# Nanobody design against a hydrolase-like protein from Orpheovirus IHUMI-LCC2

Target sequence: MADRRLITDETDLHDINIVVVVKDVNKLEEDGFTIDRKIAGSIVCQPPKGYTRKHLVQDDNIIRYQTPTYINKN

Starting nanobody, numbered sequentially rather than by an antibody scheme: QVQLQESGGGLVQAGGSLRLSCAASGYSVSTYINGWYRQAPGKEREFVAAIYPNGLLNYADSVKGRFTISRDNAKNTVYLQMNSLKPEDTAVYYCAAFDLSYGLKEYWGQGTQVTVSS

All structures and binding effects here are computed predictions, and none is a laboratory measurement.

## CDR3 positions 98 to 101, with Ala50 in CDR2

In trial 1, Phe98Trp presumably makes the nanobody a better binder than the starting design. With phenylalanine at this CDR3 position, the model finds no convincing way to dock the two proteins. With tryptophan it does, and the indole rests against the target's Ile39 and Ala40. The larger ring probably gives this nonpolar patch enough cover to anchor the complex. This design becomes the reference, meaning the best so far and the parent of the next variant.

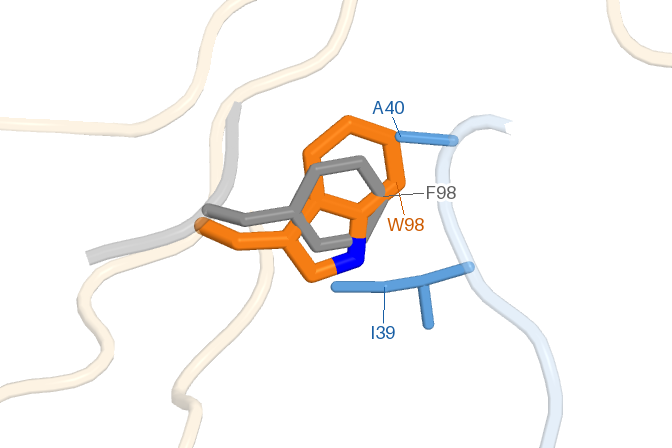
Phe98Trp beside the target's Ile39 and Ala40, with the old side chain in gray, the new one in orange and target residues in blue. Dashes in these pictures mark polar contacts in a single prediction; a bond that most other predictions lack is treated as absent in the text.

Trial 2, Leu100Met+Ser101Thr, improves predicted binding. Leu100 lies against the target's Asn17, Val19, Gln66, Thr67 and Pro68. Met100 keeps all of these but Asn17 and adds a main-chain hydrogen bond with the target's Thr69. Where Ser101 only grazes the target's Pro68 to Tyr70, Thr101 pairs its backbone with Thr69 and Tyr70 and leans on Tyr70. The binder's Tyr37 stops packing against target Ala40.

A flexible methionine and a β-branched threonine, which favors an extended backbone, may help CDR3 line up with the target chain. Their separate contributions are unknown, and both go into the reference.

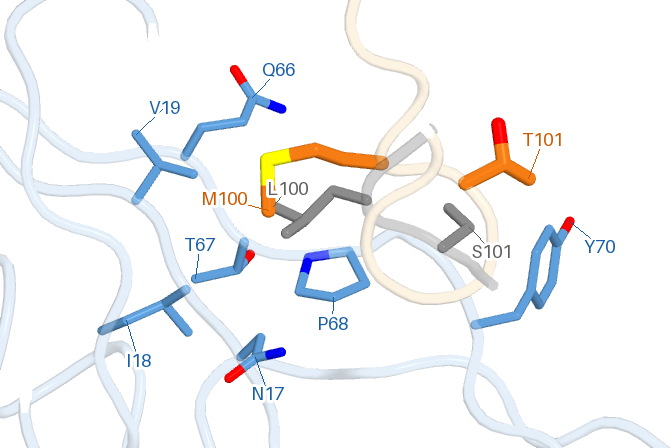
Leu100Met+Ser101Thr with the target's Asn17 to Val19, Gln66 to Pro68 and Tyr70.

Trial 3 examines Trp98Leu, and predicted binding is greatly diminished. The tryptophan's contacts with target Ile39 and Ala40 give way to a complex that cannot be placed reliably. Since both leucine and phenylalanine fall short, hydrophobicity alone seems insufficient, and the breadth of the indole probably matters. Trp98 stays.

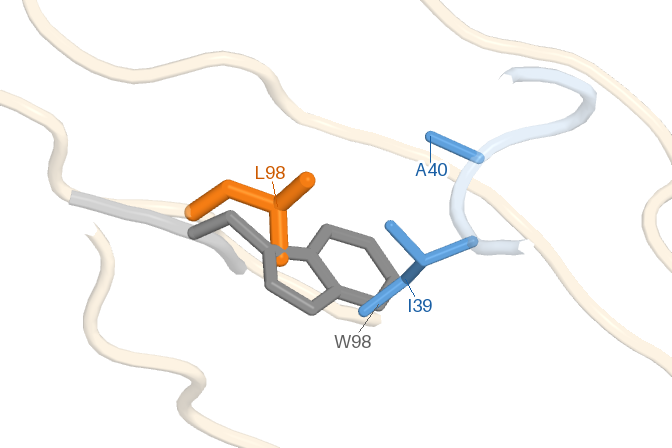
Trp98Leu next to the target's Ile39 and Ala40.

Trial 4 is Ala50Leu+Thr101Asn, likely a far looser binder than the reference. Ala50 in CDR2 sits against the target's Ala40, and Thr101 supplies the backbone pairing with target Thr69 and Tyr70. The variant has no dependable docking geometry. Leucine could crowd a close alanine-to-alanine contact, and asparagine could disfavor the extended backbone, but this trial cannot separate the two. Neither is kept.

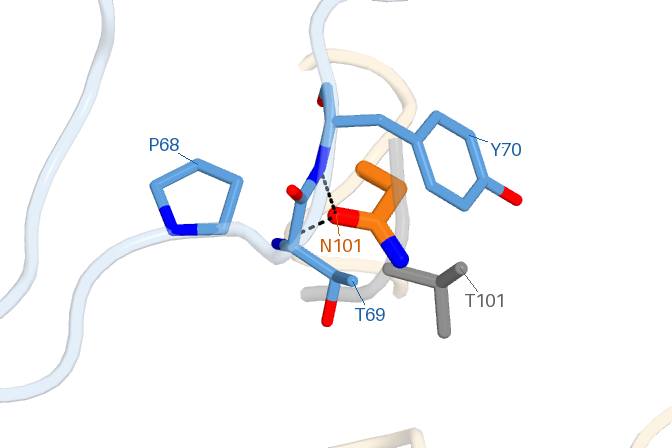
Thr101Asn, one of the two mutations, near the target's Pro68, Thr69 and Tyr70.

When Thr101Arg is introduced in trial 5, the modelled complex is weaker. Arginine only brushes the target's Pro68, Thr69 and Tyr70, losing threonine's backbone bonds and its packing on Tyr70. Serine makes similarly faint contact, so even though these bonds involve the main chain, a compact, branched side chain appears to help set them up. The reference keeps Thr101.

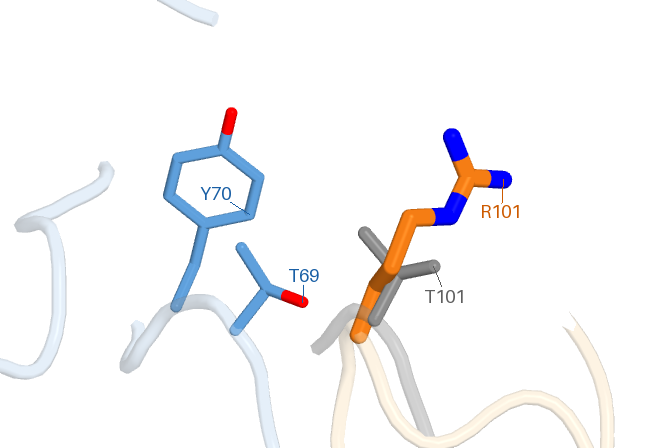
Thr101Arg alongside the target's Thr69 and Tyr70.

## CDR3 positions 103 to 106

In trial 6, Gly103Ile presumably leaves the binder far inferior to the reference. Gly103 hardly contacts the target, passing lightly by its Pro68 and Tyr70, yet isoleucine here leaves no credible bound arrangement. Glycine fits tight spaces and adopts backbone angles that other residues resist, and either property could matter in this loop. The mutation is dropped.

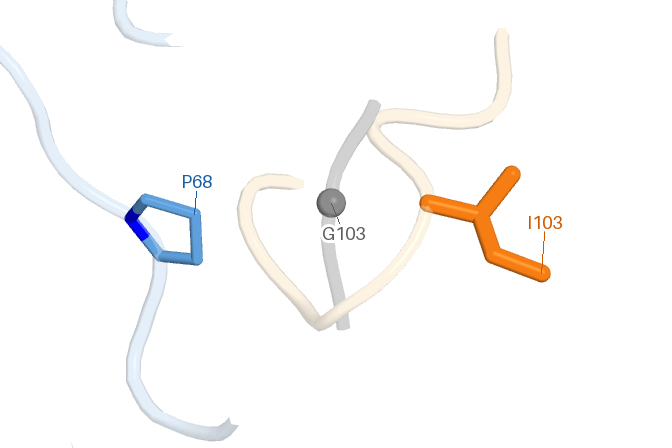
Gly103Ile near the target's Pro68, with the variant laid onto the reference's pose.

Trial 7, Gly103Trp, sharply weakens predicted binding. This variant does dock, though differently. Trp103 makes a backbone hydrogen bond to the target's Arg37, while in CDR2 Tyr52 meets target Val19, and Pro53 and Asn54 reach target Gln66. Meanwhile Thr101 loses both backbone bonds and its packing on target Tyr70. The new contacts apparently do not repay that loss, and the reference is unchanged.

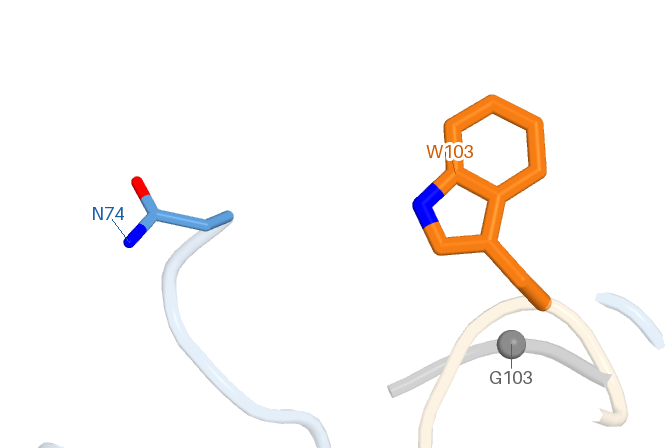
Gly103Trp with the target's Asn74, the earlier binder laid onto the new pose.

Trial 8 tests Gly103Glu, and computed binding falls steeply. In place of glycine's light touch on target Pro68 and Tyr70, there is no trustworthy complex to inspect. Branched, aromatic and acidic replacements all do badly, which suggests that the trouble is having a sizable side chain at all. Gly103 remains.

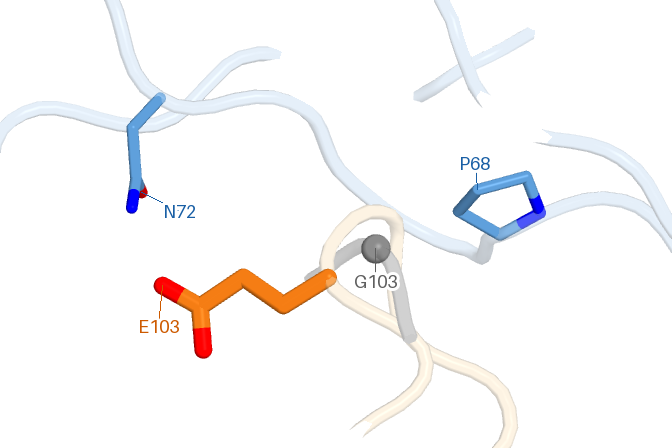
Gly103Glu near the target's Pro68 and Asn72, with the variant superimposed on the reference's pose.

Trial 9, Leu104Phe, gives a binder that is likely looser than the reference. Leu104 nestles against the target's Ile39 and Val44. Phenylalanine retains both, reaches target Asn17 and Val19, and forms a backbone hydrogen bond to target Arg37. The binder's Tyr52 and Pro53 gain contacts too, but Thr101 again loses its hold on target Thr69 and Tyr70. The bigger ring seems to shift the binder at the expense of that pairing, so Leu104 is retained.

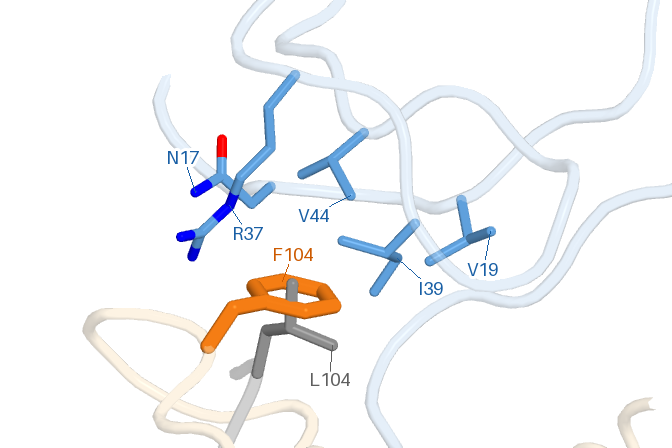
Leu104Phe among the target's Asn17, Val19, Arg37, Ile39 and Val44.

With Glu106Tyr in trial 10, the predicted complex is much weaker. Glu106 forms a salt bridge with the target's Arg37, and with neutral tyrosine the model no longer settles on a binding mode. The charge pair probably helps pin this end of CDR3, although the added bulk may also hurt. Glu106 stays.

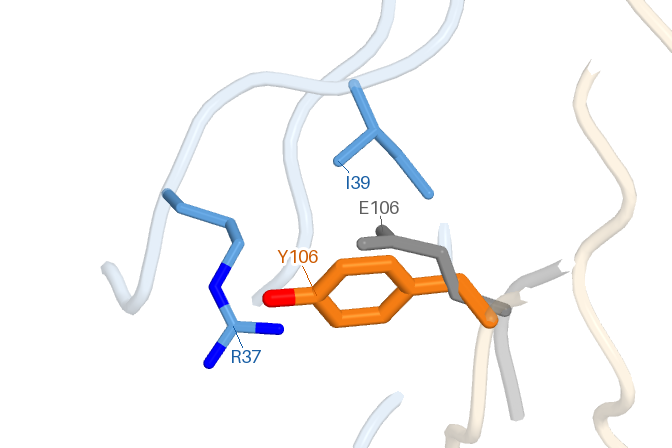
Glu106Tyr beside the target's Arg37 and Ile39.

## CDR2 positions 56 and 58, with Gly103 in CDR3

In trial 11, Leu56Asn presumably makes the binder superior to the reference. Both side chains lie against the target's Arg64, so the visible differences are in the neighbors. The binder's Asn58 trades a hydrogen bond to the backbone of target Gly41 for bonds to target Ser42 and Arg64, and the binder's Tyr52 now packs against target Ala40. A polar residue may suit the surroundings of an arginine and let CDR2 seat more closely. This variant is the new reference.

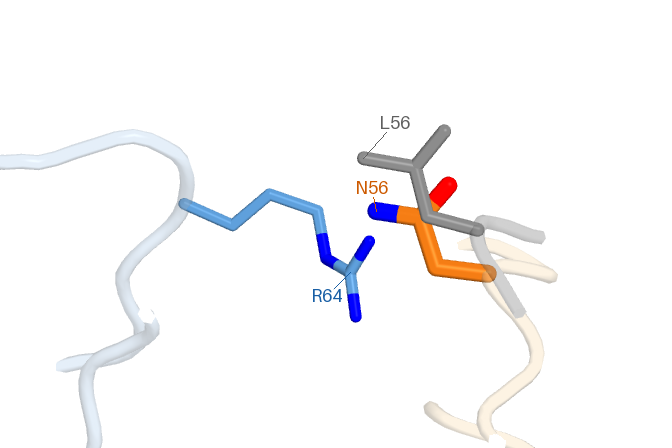
Leu56Asn against the target's Arg64.

Trial 12, Asn58Tyr+Gly103Lys, greatly weakens computed binding. Asn58 hydrogen bonds to the target's Ser42, Arg64 and Ala40 backbone, while Gly103 just skims target Pro68. With both replaced, no reliable complex emerges. Tyrosine is unlikely to reproduce the small amide's network, but losing the glycine could be enough, as the earlier single mutations show. Both are discarded.

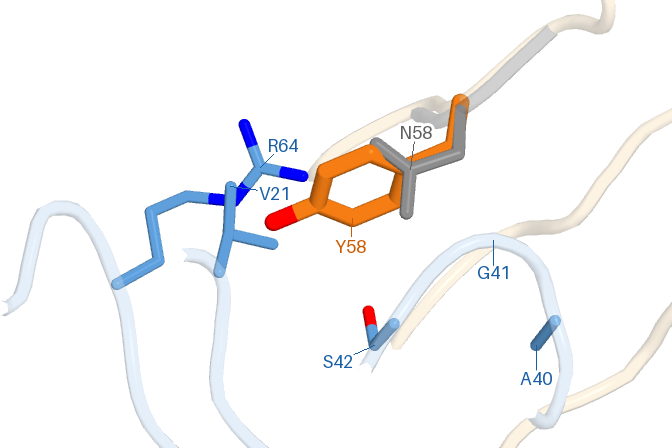
Asn58Tyr near the target's Val21, Ala40 to Ser42 and Arg64, with the variant laid onto the reference's pose.

## CDR3 and the neighboring loops

Trial 13 looks at Ile33Leu+Tyr102Phe, and predicted binding is strongly diminished. In CDR1, Ile33 is only in glancing contact with the target's Ile39, Ala40 and Gln66, whereas Leu33 packs against the first two. Tyr102 hydrogen bonds to target Arg4 and rests on Arg4 and Tyr70. Phe102 lacks that hydroxyl and rests on target Arg4 and Asn72.

Elsewhere, the binder's Tyr37, Asn58 and Leu104 each gain a contact, but Tyr52 loses its hydrogen bond and packing with target Ala40, and Asn58 loses target Ser42. The disturbance of CDR2 may be the real cost, though it cannot be assigned to either mutation. Neither is carried forward.

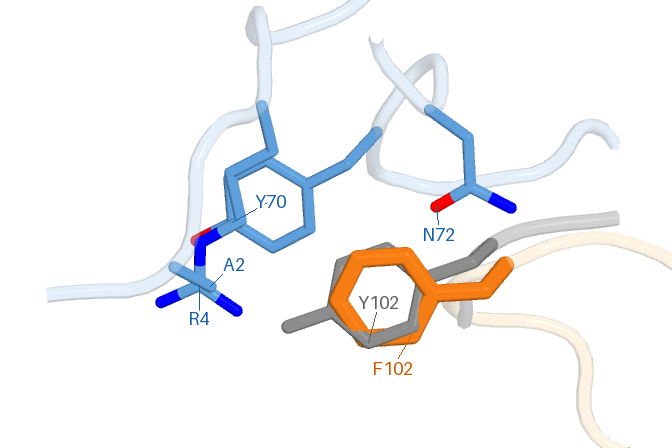
Tyr102Phe with the target's Ala2, Arg4, Tyr70 and Asn72.

Trial 14 applies Leu104Phe to the reference that now carries Asn56, and the binder is likely far looser. The ring adds target Asn17 and Arg37 to leucine's contacts with Ile39 and Val44. This time the losses fall in CDR2, where Tyr52 loses its bond to the target's Ala40 backbone and Asn58 its bond to target Arg64. In both backgrounds, extra bulk here appears to cost hydrogen bonds elsewhere. Leu104 stays.

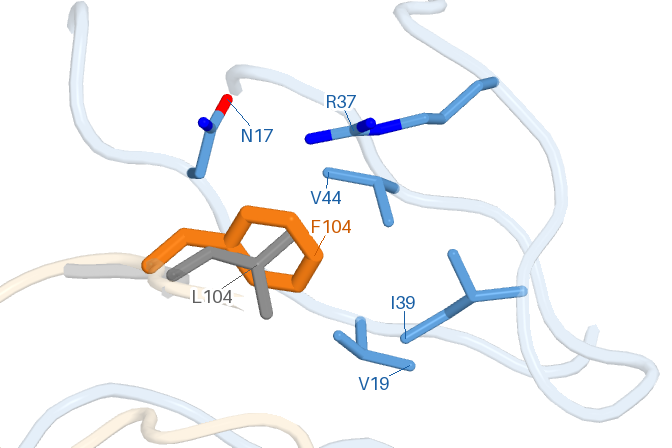
Leu104Phe in the Asn56 background, with the target's Asn17, Val19, Arg37, Ile39 and Val44.

When Pro53Val+Trp98Gln is introduced in trial 15, the modelled complex is far weaker. Pro53 in CDR2 sits at the edge of contact with target Gln66, and Trp98 covers target Ile39 and Ala40. The variant cannot be docked with any certainty. Losing the indole is a plausible cause given the other results at 98, but removing the proline could also reshape CDR2. The reference stands.

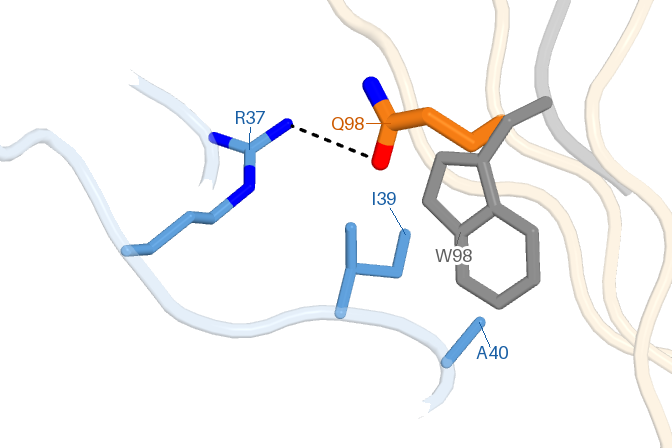
Trp98Gln near the target's Arg37, Ile39 and Ala40.

In trial 16, Met100Lys+Leu104Phe presumably makes the binder much inferior to the reference. Lys100 keeps methionine's backbone bond with target Thr69 and its contacts with Gln66 and Thr67, but gives up target Ile18, Val19 and Pro68. Phe104 spreads over those three and others, leaves target Val44, and makes a backbone bond to target Arg37.

The binder's Tyr52 and Gly103 gain contacts, but Asn56 and Asn58 let go of target Arg64, and Asn58 also loses target Ser42. A charged lysine plausibly suits the nonpolar patch poorly, yet Leu104Phe is already very costly alone, so lysine's own effect is unresolved. Neither is kept.

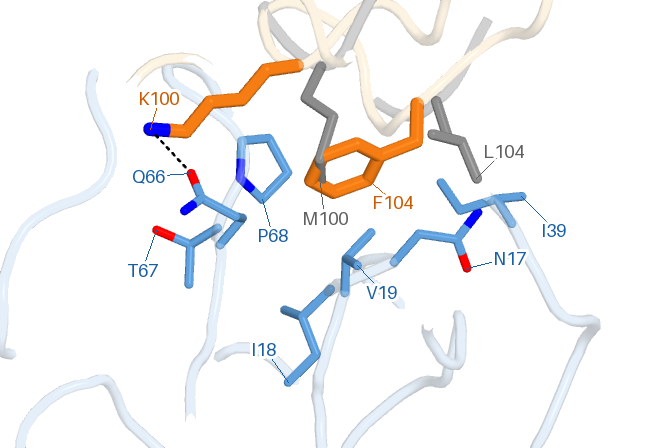
Met100Lys+Leu104Phe with the target's Asn17 to Val19, Ile39 and Gln66 to Pro68.

Trial 17, Tyr102Val+Lys105Leu, improves predicted binding. Val102 gives up tyrosine's hydrogen bond to target Arg4 and its contact with Tyr70, and packs against target Arg4 and Ile71. Position 105 has no persistent target contact as either lysine or leucine. The binder's Gly103 gains a main-chain bond with target Tyr70 and Ile33 settles on target Gln66, while Met100 loses target Ile18.

The tyrosine hydroxyl is evidently dispensable in this setting, and β-branched valine may help extend the backbone pairing. The contacts reveal no role for Leu105, but an indirect one is possible, so the gain belongs to the pair. Both enter the reference.

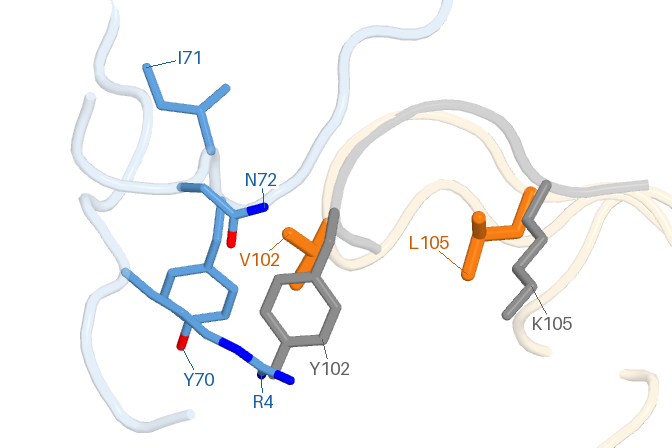
Tyr102Val+Lys105Leu with the target's Arg4, Tyr70, Ile71 and Asn72.

## The whole interface

The best design overall is that of trial 17, carrying Leu56Asn+Phe98Trp+Leu100Met+Ser101Thr+Tyr102Val+Lys105Leu. It is predicted to bind far better than the starting nanobody, with a confidently modelled interface.

Final sequence: QVQLQESGGGLVQAGGSLRLSCAASGYSVSTYINGWYRQAPGKEREFVAAIYPNGNLNYADSVKGRFTISRDNAKNTVYLQMNSLKPEDTAVYYCAAWDMTVGLLEYWGQGTQVTVSS

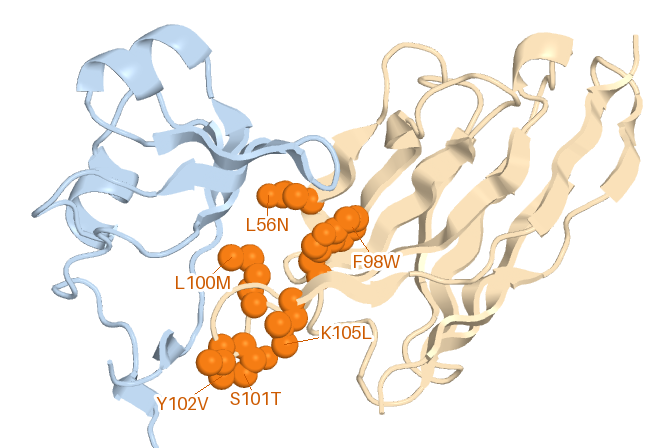
The whole final complex, with the target in pale blue, the binder in pale orange and side chains that differ from the start as orange spheres.

The predictions favor a binder that covers the target's Ile39 and Ala40 and pairs its backbone with the target's Thr69 and Tyr70. The first job calls for the broad indole of Trp98, with Leu104 against target Ile39 and Val44 and Glu106 pairing with target Arg37. The second is served by a flexible, nonpolar Met100, compact β-branched residues at 101 and 102, and glycine at 103.

Around the target's Ala40 to Ser42 and Arg64, the models favor a polar CDR2, with Asn56 beside the hydrogen-bonding Tyr52 and Asn58. Ala50 and the framework's Tyr37 and Phe47 also meet target Ala40, though none is tested alone.

The predictions argue against a smaller residue at 98, arginine at 101, sizable side chains at 103, phenylalanine at 104 and tyrosine in place of the acid at 106. Above all, they disfavor extra packing that comes at the cost of the CDR3 backbone pairing or the CDR2 hydrogen bonds.